User: One aspartate on a target loop is surrounded by residues from both antibody chains. What are we looking at?

Model: The target is an isochorismatase-like domain-containing protein from Bacillota, and the binder is an antibody Fv. All structures and binding outcomes here are computed, not measured.

User: These are the starting sequences.

Target: MKTILLVVDVQQALVDEGPAHKDEFLLNLNLLISTAHDYGVEVIYVRHDGGEGDVLAMDTEGWQLHSSLVPRVDEKIVDKRYSSAFRKTDLREYLDGKGVKRIILCGMQTEYCIDTTCKVAFEYGYDVIIPSGGTTTYTNPLLSGEKLVVYYERLIWNEPLATVKPMEEVLELLKSKK

Antibody: VH: EVQLQQSGPELVQPGASVKISCKTSGYSITSNAVHWVKQSHGKSLEWIGGINQSLNKISYKQSFKDKATLTVDKSSSTAYMELNSLTSEDSAVYYCATGFSAYWGQGTLVTVSA VL: DILLTQSPAILSVSPGERVSFSCRASQSVYRQLHWFQQRINGSPRLLIEYANDSMSGIPSRFSGSGSGTDFTLTINSVESEDIADYYCQQYYTDVYTFGSGTKLEIK

Folding the sequences together gives this model.
Amino acid sequence: MKTILLVVDVQQALVDEGPAHKDEFLLNLNLLISTAHDYGVEVIYVRHDGGEGDVLAMDTEGWQLHSSLVPRVDEKIVDKRYSSAFRKTDLREYLDGKGVKRIILCGMQTEYCIDTTCKVAFEYGYDVIIPSGGTTTYTNPLLSGEKLVVYYERLIWNEPLATVKPMEEVLELLKSKK
Amino acid sequence: EVQLQQSGPELVQPGASVKISCKTSGYSITSNAVHWVKQSHGKSLEWIGGINQSLNKISYKQSFKDKATLTVDKSSSTAYMELNSLTSEDSAVYYCATGFSAYWGQGTLVTVSA
Amino acid sequence: DILLTQSPAILSVSPGERVSFSCRASQSVYRQLHWFQQRINGSPRLLIEYANDSMSGIPSRFSGSGSGTDFTLTINSVESEDIADYYCQQYYTDVYTFGSGTKLEIK
Repeated sequence: MKTILLVVDVQQALVDEGPAHKDEFLLNLNLLISTAHDYGVEVIYVRHDGGEGDVLAMDTEGWQLHSSLVPRVDEKIVDKRYSSAFRKTDLREYLDGKGVKRIILCGMQTEYCIDTTCKVAFEYGYDVIIPSGGTTTYTNPLLSGEKLVVYYERLIWNEPLATVKPMEEVLELLKSKK
Repeated sequence: EVQLQQSGPELVQPGASVKISCKTSGYSITSNAVHWVKQSHGKSLEWIGGINQSLNKISYKQSFKDKATLTVDKSSSTAYMELNSLTSEDSAVYYCATGFSAYWGQGTLVTVSA
Repeated sequence: DILLTQSPAILSVSPGERVSFSCRASQSVYRQLHWFQQRINGSPRLLIEYANDSMSGIPSRFSGSGSGTDFTLTINSVESEDIADYYCQQYYTDVYTFGSGTKLEIK
């Protein structure tokens, strides 16, 4: 089953604000990315444009992919202005033109762009895998960022929208290209 | 439908410069790197370099670092390669490619003759 | 730069025969290898990405295999439309390289 790794909104300003489990999250992402590179799974990066005056305003330092990410020159960047990585972008046409059937989805924020992208990908008929520990977000007045991640993984995403898998299992899936 | 349309053939004198264009339609010029490839008559493909404007990254093969300059104009959806100080060894067909090499232009013939 | 050695330079086969193209890298490129077809007077056409992932619309008779340093493109039953040059390309590093190519001829 042809699979890609989709890395959503891991941008300098967002990471610098200190999301839940930041260091572990970045280690997990870089492990996913390096494994994908080594075993021949395409990595696609999504970058949110927050508009003028926002911390994610296009062409600012805060808008750039986080410096710990090392994208290759030829890797696709999807610039978006909406929560879904699909809305008003060429992502769907690109994936369908390559015959992609499965998306490994990671990045931030758990309850915003990740959730929206997951639901849209499901509606479009993609198989979605979310590695546990592959998303993060901030604490809000109702829930800690840590609890938000667990809530979405266990109660919102895992079947039928997506399959939430332990990080180790996702890494083995990347290595087998199955 | 994705198409990459390259500028037409060039006949130039040694020492001159040439700028080849690669216009995209049906695809965002900034979504992927644009790669440039040289093919001399009867010879293999040779990678020149790639530019990813979205990542602010440019990479060149070492032998082309002083020969080629890659740019992208987002407003016109066009990538450019400028070749300077041309010699007969630069006579070749030059291709652009994007979409992780899924989409290729038709090629631009550059002939350098005295 | 990573050297890709393609062998042989020319393959001559009869229609319907199975043919294999070899590409050897000077160091491991893992699975970061493309295979291209270039027909006479045509632009390169991407057949296989990541060593063994066929692009949409590529005939099923084409397949890729290998990882690390040794890679193979196979056509299970050659057809006359397969007359072309075939190239491998690595993109493991930021400095890409092509192999020298193998010409497929039909007897």

Model: That aspartate is D74, in a site also lined by lysines K2, K76, K98 and K177. Numbering runs sequentially along each chain. Antibody residues are marked heavy or light, and unmarked ones are the target's. Each trial is compared with the parent, the best design so far.

User: In CDR-L2, light D53 forms a salt bridge with target K177. What does light D53R do?

Model: Predicted affinity falls sharply, and no reliable pose emerges. Reversing the charge probably turns attraction to the lysine into repulsion.

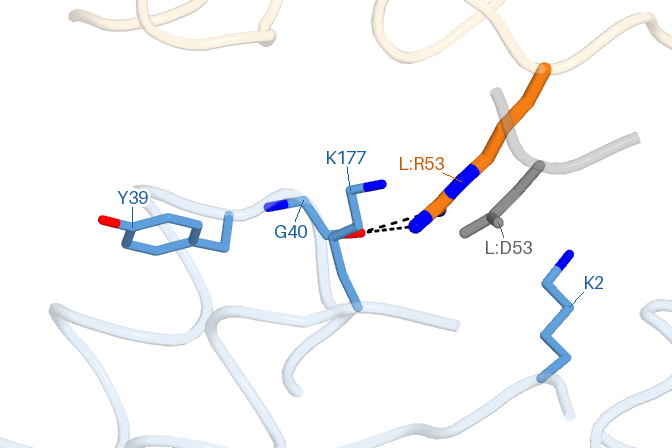
Light D53R near target K2 and K177, with the old side chain gray, the new one orange and target residues blue. The close-ups each come from a single predicted structure, whose polar contacts are dashed; a bond that most other predictions lack is treated as absent in the text.

User: And heavy S31I, in CDR-H1? The serine hydrogen-bonds to K76 and D90 and pairs backbones with I77.

Model: This is expected to be a much weaker binder, with an uncertain pose. Isoleucine has no hydroxyl and likely crowds a polar spot.

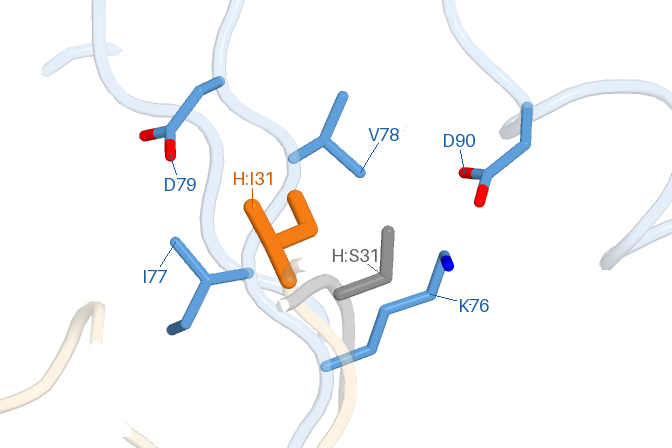
Heavy S31I, laid onto the parent's pose, near target K76, I77 and D90.

User: Light E49, in the framework, makes salt bridges with K2 and K98 but lies near acidic E42. What about light E49Y?

Model: Predicted binding is greatly reduced, and the complex cannot be modelled with confidence. The two lysines probably matter more than any repulsion from E42.

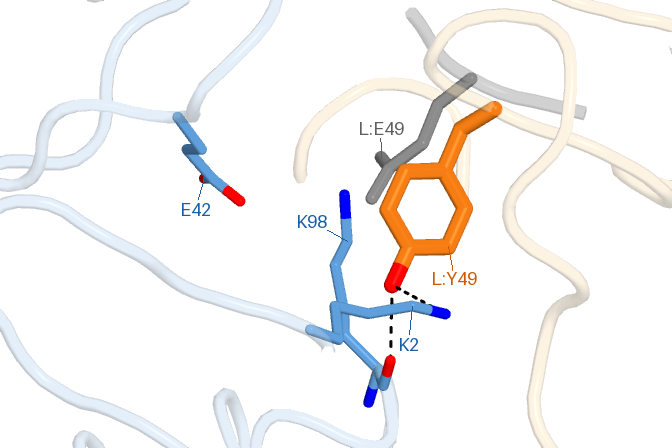
Light E49Y near target K2, E42 and K98.

User: Heavy S54, in CDR-H2, rests against I77 and hydrogen-bonds to R47 through its backbone. How does heavy S54G fare?

Model: Predicted affinity rises, making this the new parent. The R47 bond stays, while the I77 contact and a bond from light Y92 to R72 go. The contacts don't explain the gain, but glycine may let the loop bend more comfortably.

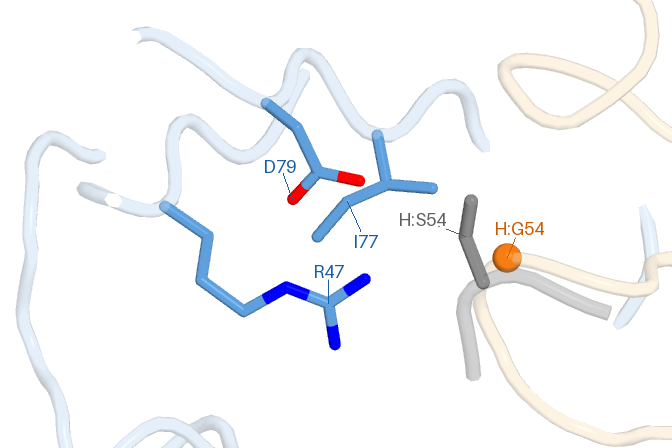
Heavy S54G near target R47, I77 and D79.

User: What about heavy S28I, where the serine's backbone hydrogen-bonds to D90?

Model: Predicted binding is essentially unchanged, so the parent stays. Isoleucine lies against D90, heavy S31 loses its bond to that aspartate, and light Y92 regains its bond to R72. These shifts may cancel out.

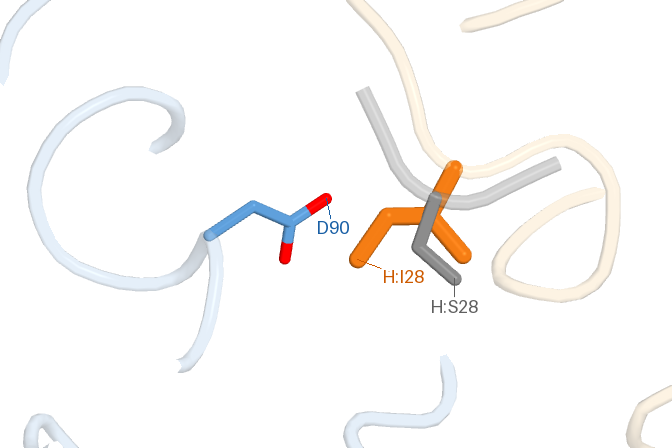
Heavy S28I beside target D90.

User: Light R31, in CDR-L1, touches Y39 and K177, its charge close to the lysine's. What happens with light R31M?

Model: The mutation is predicted to improve binding and is carried forward. Methionine sits against Y39 and G40, probably preserving a long side chain's packing while removing the repulsion.

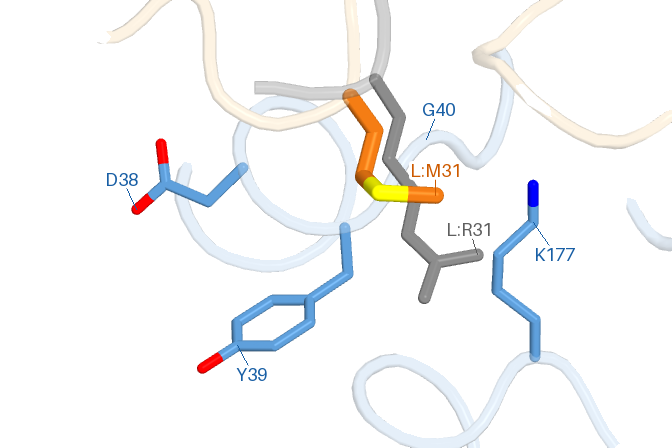
Light R31M near target Y39, G40 and K177.

User: In CDR-L3, light D94 touches V73 and hydrogen-bonds to its backbone. How about light D94T?

Model: Predicted affinity decreases. Threonine finds no lasting contact, and heavy K57 loses its bond to P71. Its shorter reach may leave this target loop less well held.

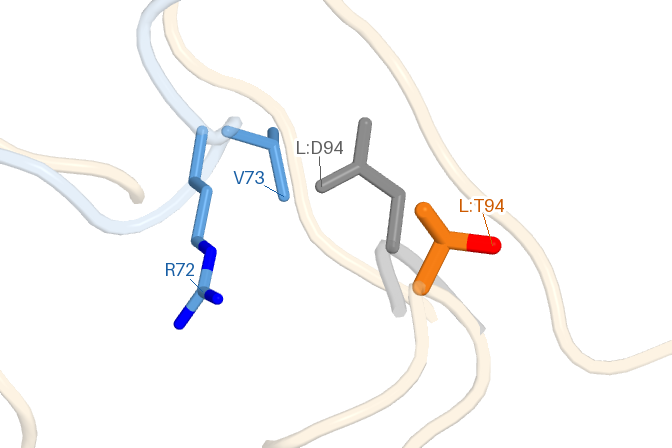
Light D94T near target R72 and V73.

User: And light D94L, replacing that same partner of V73?

Model: Here predicted affinity falls steeply. Leucine only grazes V73, and the heavy K57 bond disappears again, despite new contacts elsewhere. Both replacements suggest that aspartate's hydrogen bond matters more than a nonpolar surface.

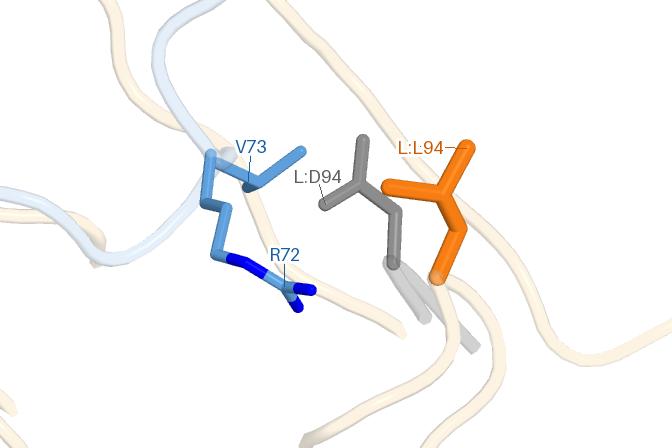
Light D94L near target R72 and V73.

User: Light Y96 presses against D74 and hydrogen-bonds to it. What does light Y96H do?

Model: Predicted binding is improved, and this becomes the parent. Histidine still touches D74 but makes no hydrogen bond, so the contacts leave the gain unexplained. The smaller ring may fit better beside the aspartate.

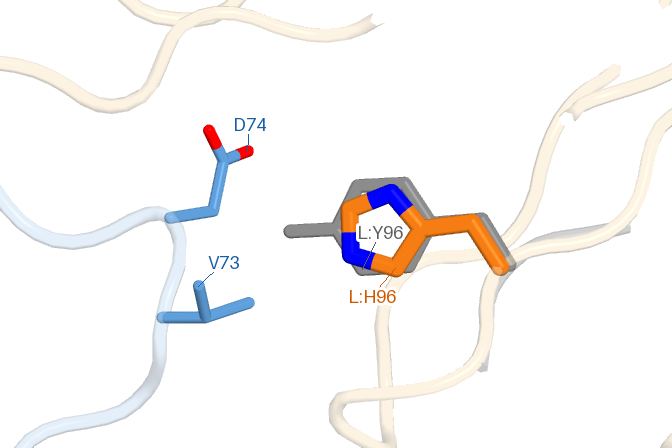
Light Y96H near target V73 and D74.

User: Heavy G54 holds R47 through its backbone. What if heavy G54S restores the serine in this parent?

Model: Predicted affinity decreases sharply. The R47 bond survives, but heavy Y27 leaves Y94 and heavy S28 loses its bond to D90. A side chain here may shift how neighbouring CDR-H1 sits.

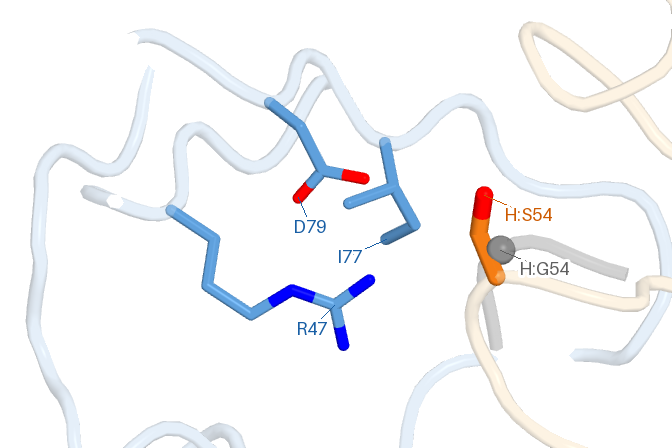
Heavy G54S near target R47, I77 and D79.

User: Heavy S59, in CDR-H2, only brushes V73. How does heavy S59F do?

Model: It is predicted to impair binding severely. The ring does settle against V73, and heavy Y27 gains a bond to K76, so the contacts don't account for the loss. The extra bulk may strain the fit.

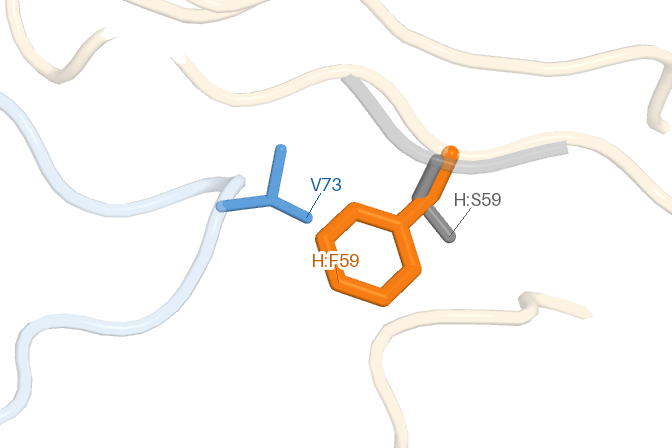
Heavy S59F beside target V73.

User: What of light Y30N, where the tyrosine leans on D38?

Model: Predicted affinity holds about level, and the parent stands. Asparagine keeps the contact and adds a hydrogen bond to D38, perhaps just compensating for the lost ring.

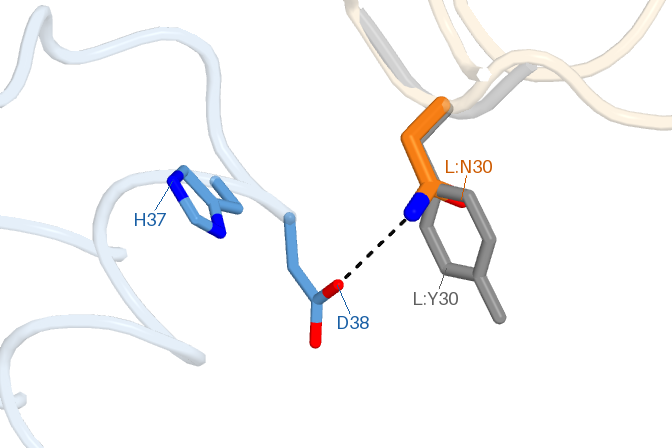
Light Y30N near target H37 and D38.

User: Heavy F100, in CDR-H3, lies against D74. What happens with heavy F100Q?

Model: Predicted binding is about the same, so the mutation is not kept. Glutamine instead touches E42 and hydrogen-bonds to K98, apparently an even exchange.

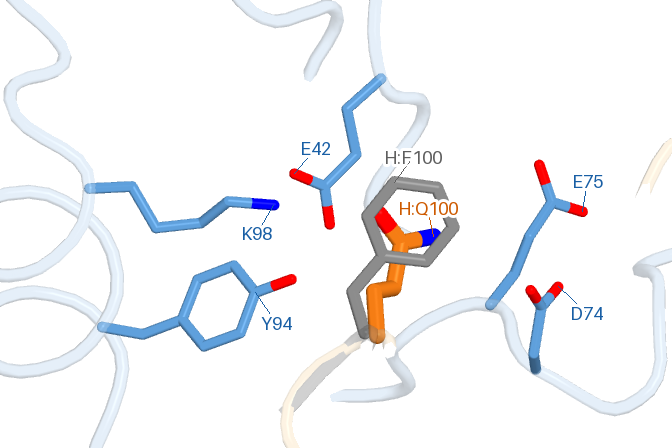
Heavy F100Q near target E42, D74 and K98.

User: Heavy K57 hydrogen-bonds to the backbone of P71 and touches V73. And heavy K57R?

Model: The variant is expected to be a weaker binder. Arginine makes the same contacts, so they offer no explanation. Its broader tip may fit less comfortably.

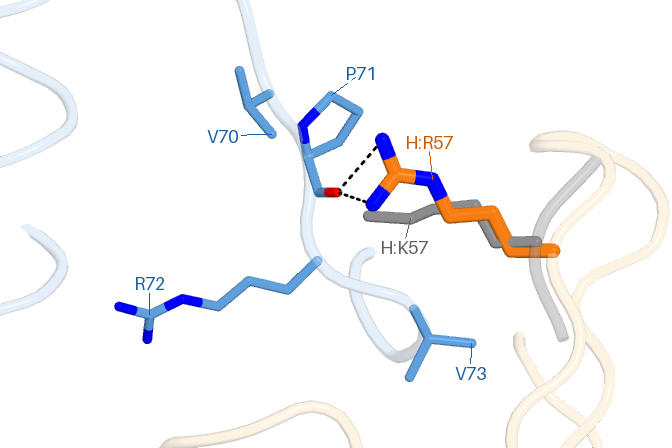
Heavy K57R near target P71 and V73.

User: What about heavy F100K, replacing the ring that rests on D74?

Model: Predicted affinity barely moves, leaving the parent in place. Lysine forms a salt bridge with D74, bonds to its backbone and touches E42. The cost of pulling charged groups out of water may offset those gains.

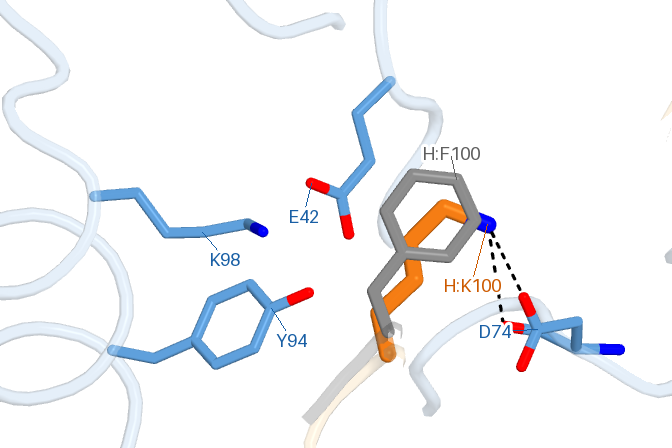
Heavy F100K near target E42, D74 and K98.

User: How does heavy G54Q fare, at the glycine whose backbone bonds to R47?

Model: Predicted binding is strongly reduced. Glutamine keeps that bond, touches I77 and hydrogen-bonds to D79, but heavy S28 loses its bond to D90 and heavy S31 its backbone pairing with I77. Like serine, it seems to unsettle CDR-H1.

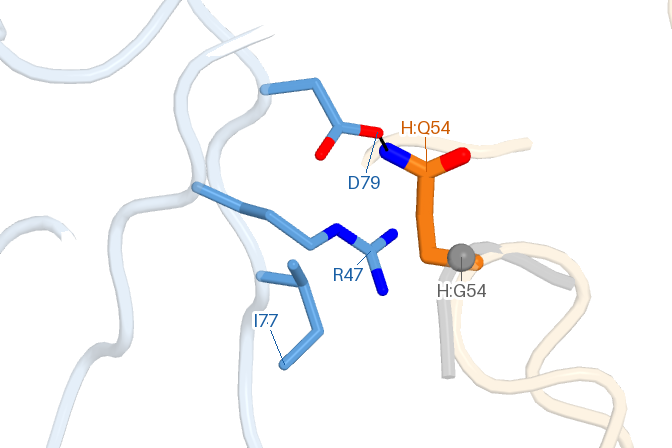
Heavy G54Q near target R47, I77 and D79.

User: And light E49S, at the glutamate bridging K2 and K98?

Model: Predicted affinity falls a long way. Serine makes no stable contact, and CDR-H1 loses bonds to D90 and K76. With small serine and large tyrosine both faring poorly, the missing negative charge is the likely cause.

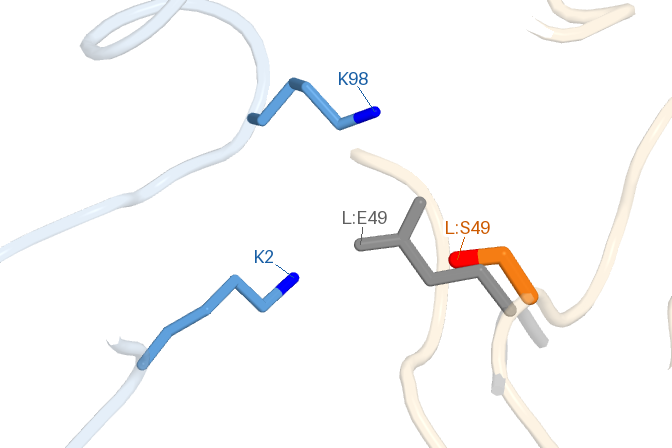
Light E49S near target K2 and K98.

User: Which design is best overall?

Model: The one carrying heavy S54G and light R31M/Y96H. It is expected to be a much stronger binder than the start, and its interface is modelled with confidence.

Its sequence: VH: EVQLQQSGPELVQPGASVKISCKTSGYSITSNAVHWVKQSHGKSLEWIGGINQGLNKISYKQSFKDKATLTVDKSSSTAYMELNSLTSEDSAVYYCATGFSAYWGQGTLVTVSA VL: DILLTQSPAILSVSPGERVSFSCRASQSVYMQLHWFQQRINGSPRLLIEYANDSMSGIPSRFSGSGSGTDFTLTINSVESEDIADYYCQQYYTDVHTFGSGTKLEIK

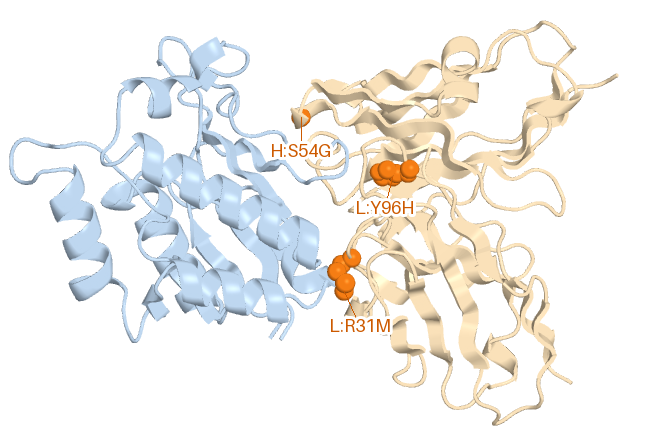
The final complex, with the target pale blue, the binder pale orange and side chains that differ from the start as orange spheres.

User: So what does this target want from a binder?

Model: The predictions favor acids facing its lysines: light E49 for K2 and K98, and light D53 for K177. Nearby, uncharged methionine suits light 31 better than arginine. They also favor a small polar serine at heavy 31 for K76 and D90, and glycine at heavy 54 beside R47.

Along the target loop from P71 to D74, the preferred residues are lysine at heavy 57, aspartate at light 94 and histidine at light 96. Heavy 28, heavy 100 and light 30 tolerate the replacements tried, with no predicted gain.

The predictions argue against positive charge near K177, losing the acids at light 49 or 94, and adding bulk at heavy 31, 54 or 59, even where it creates new contacts.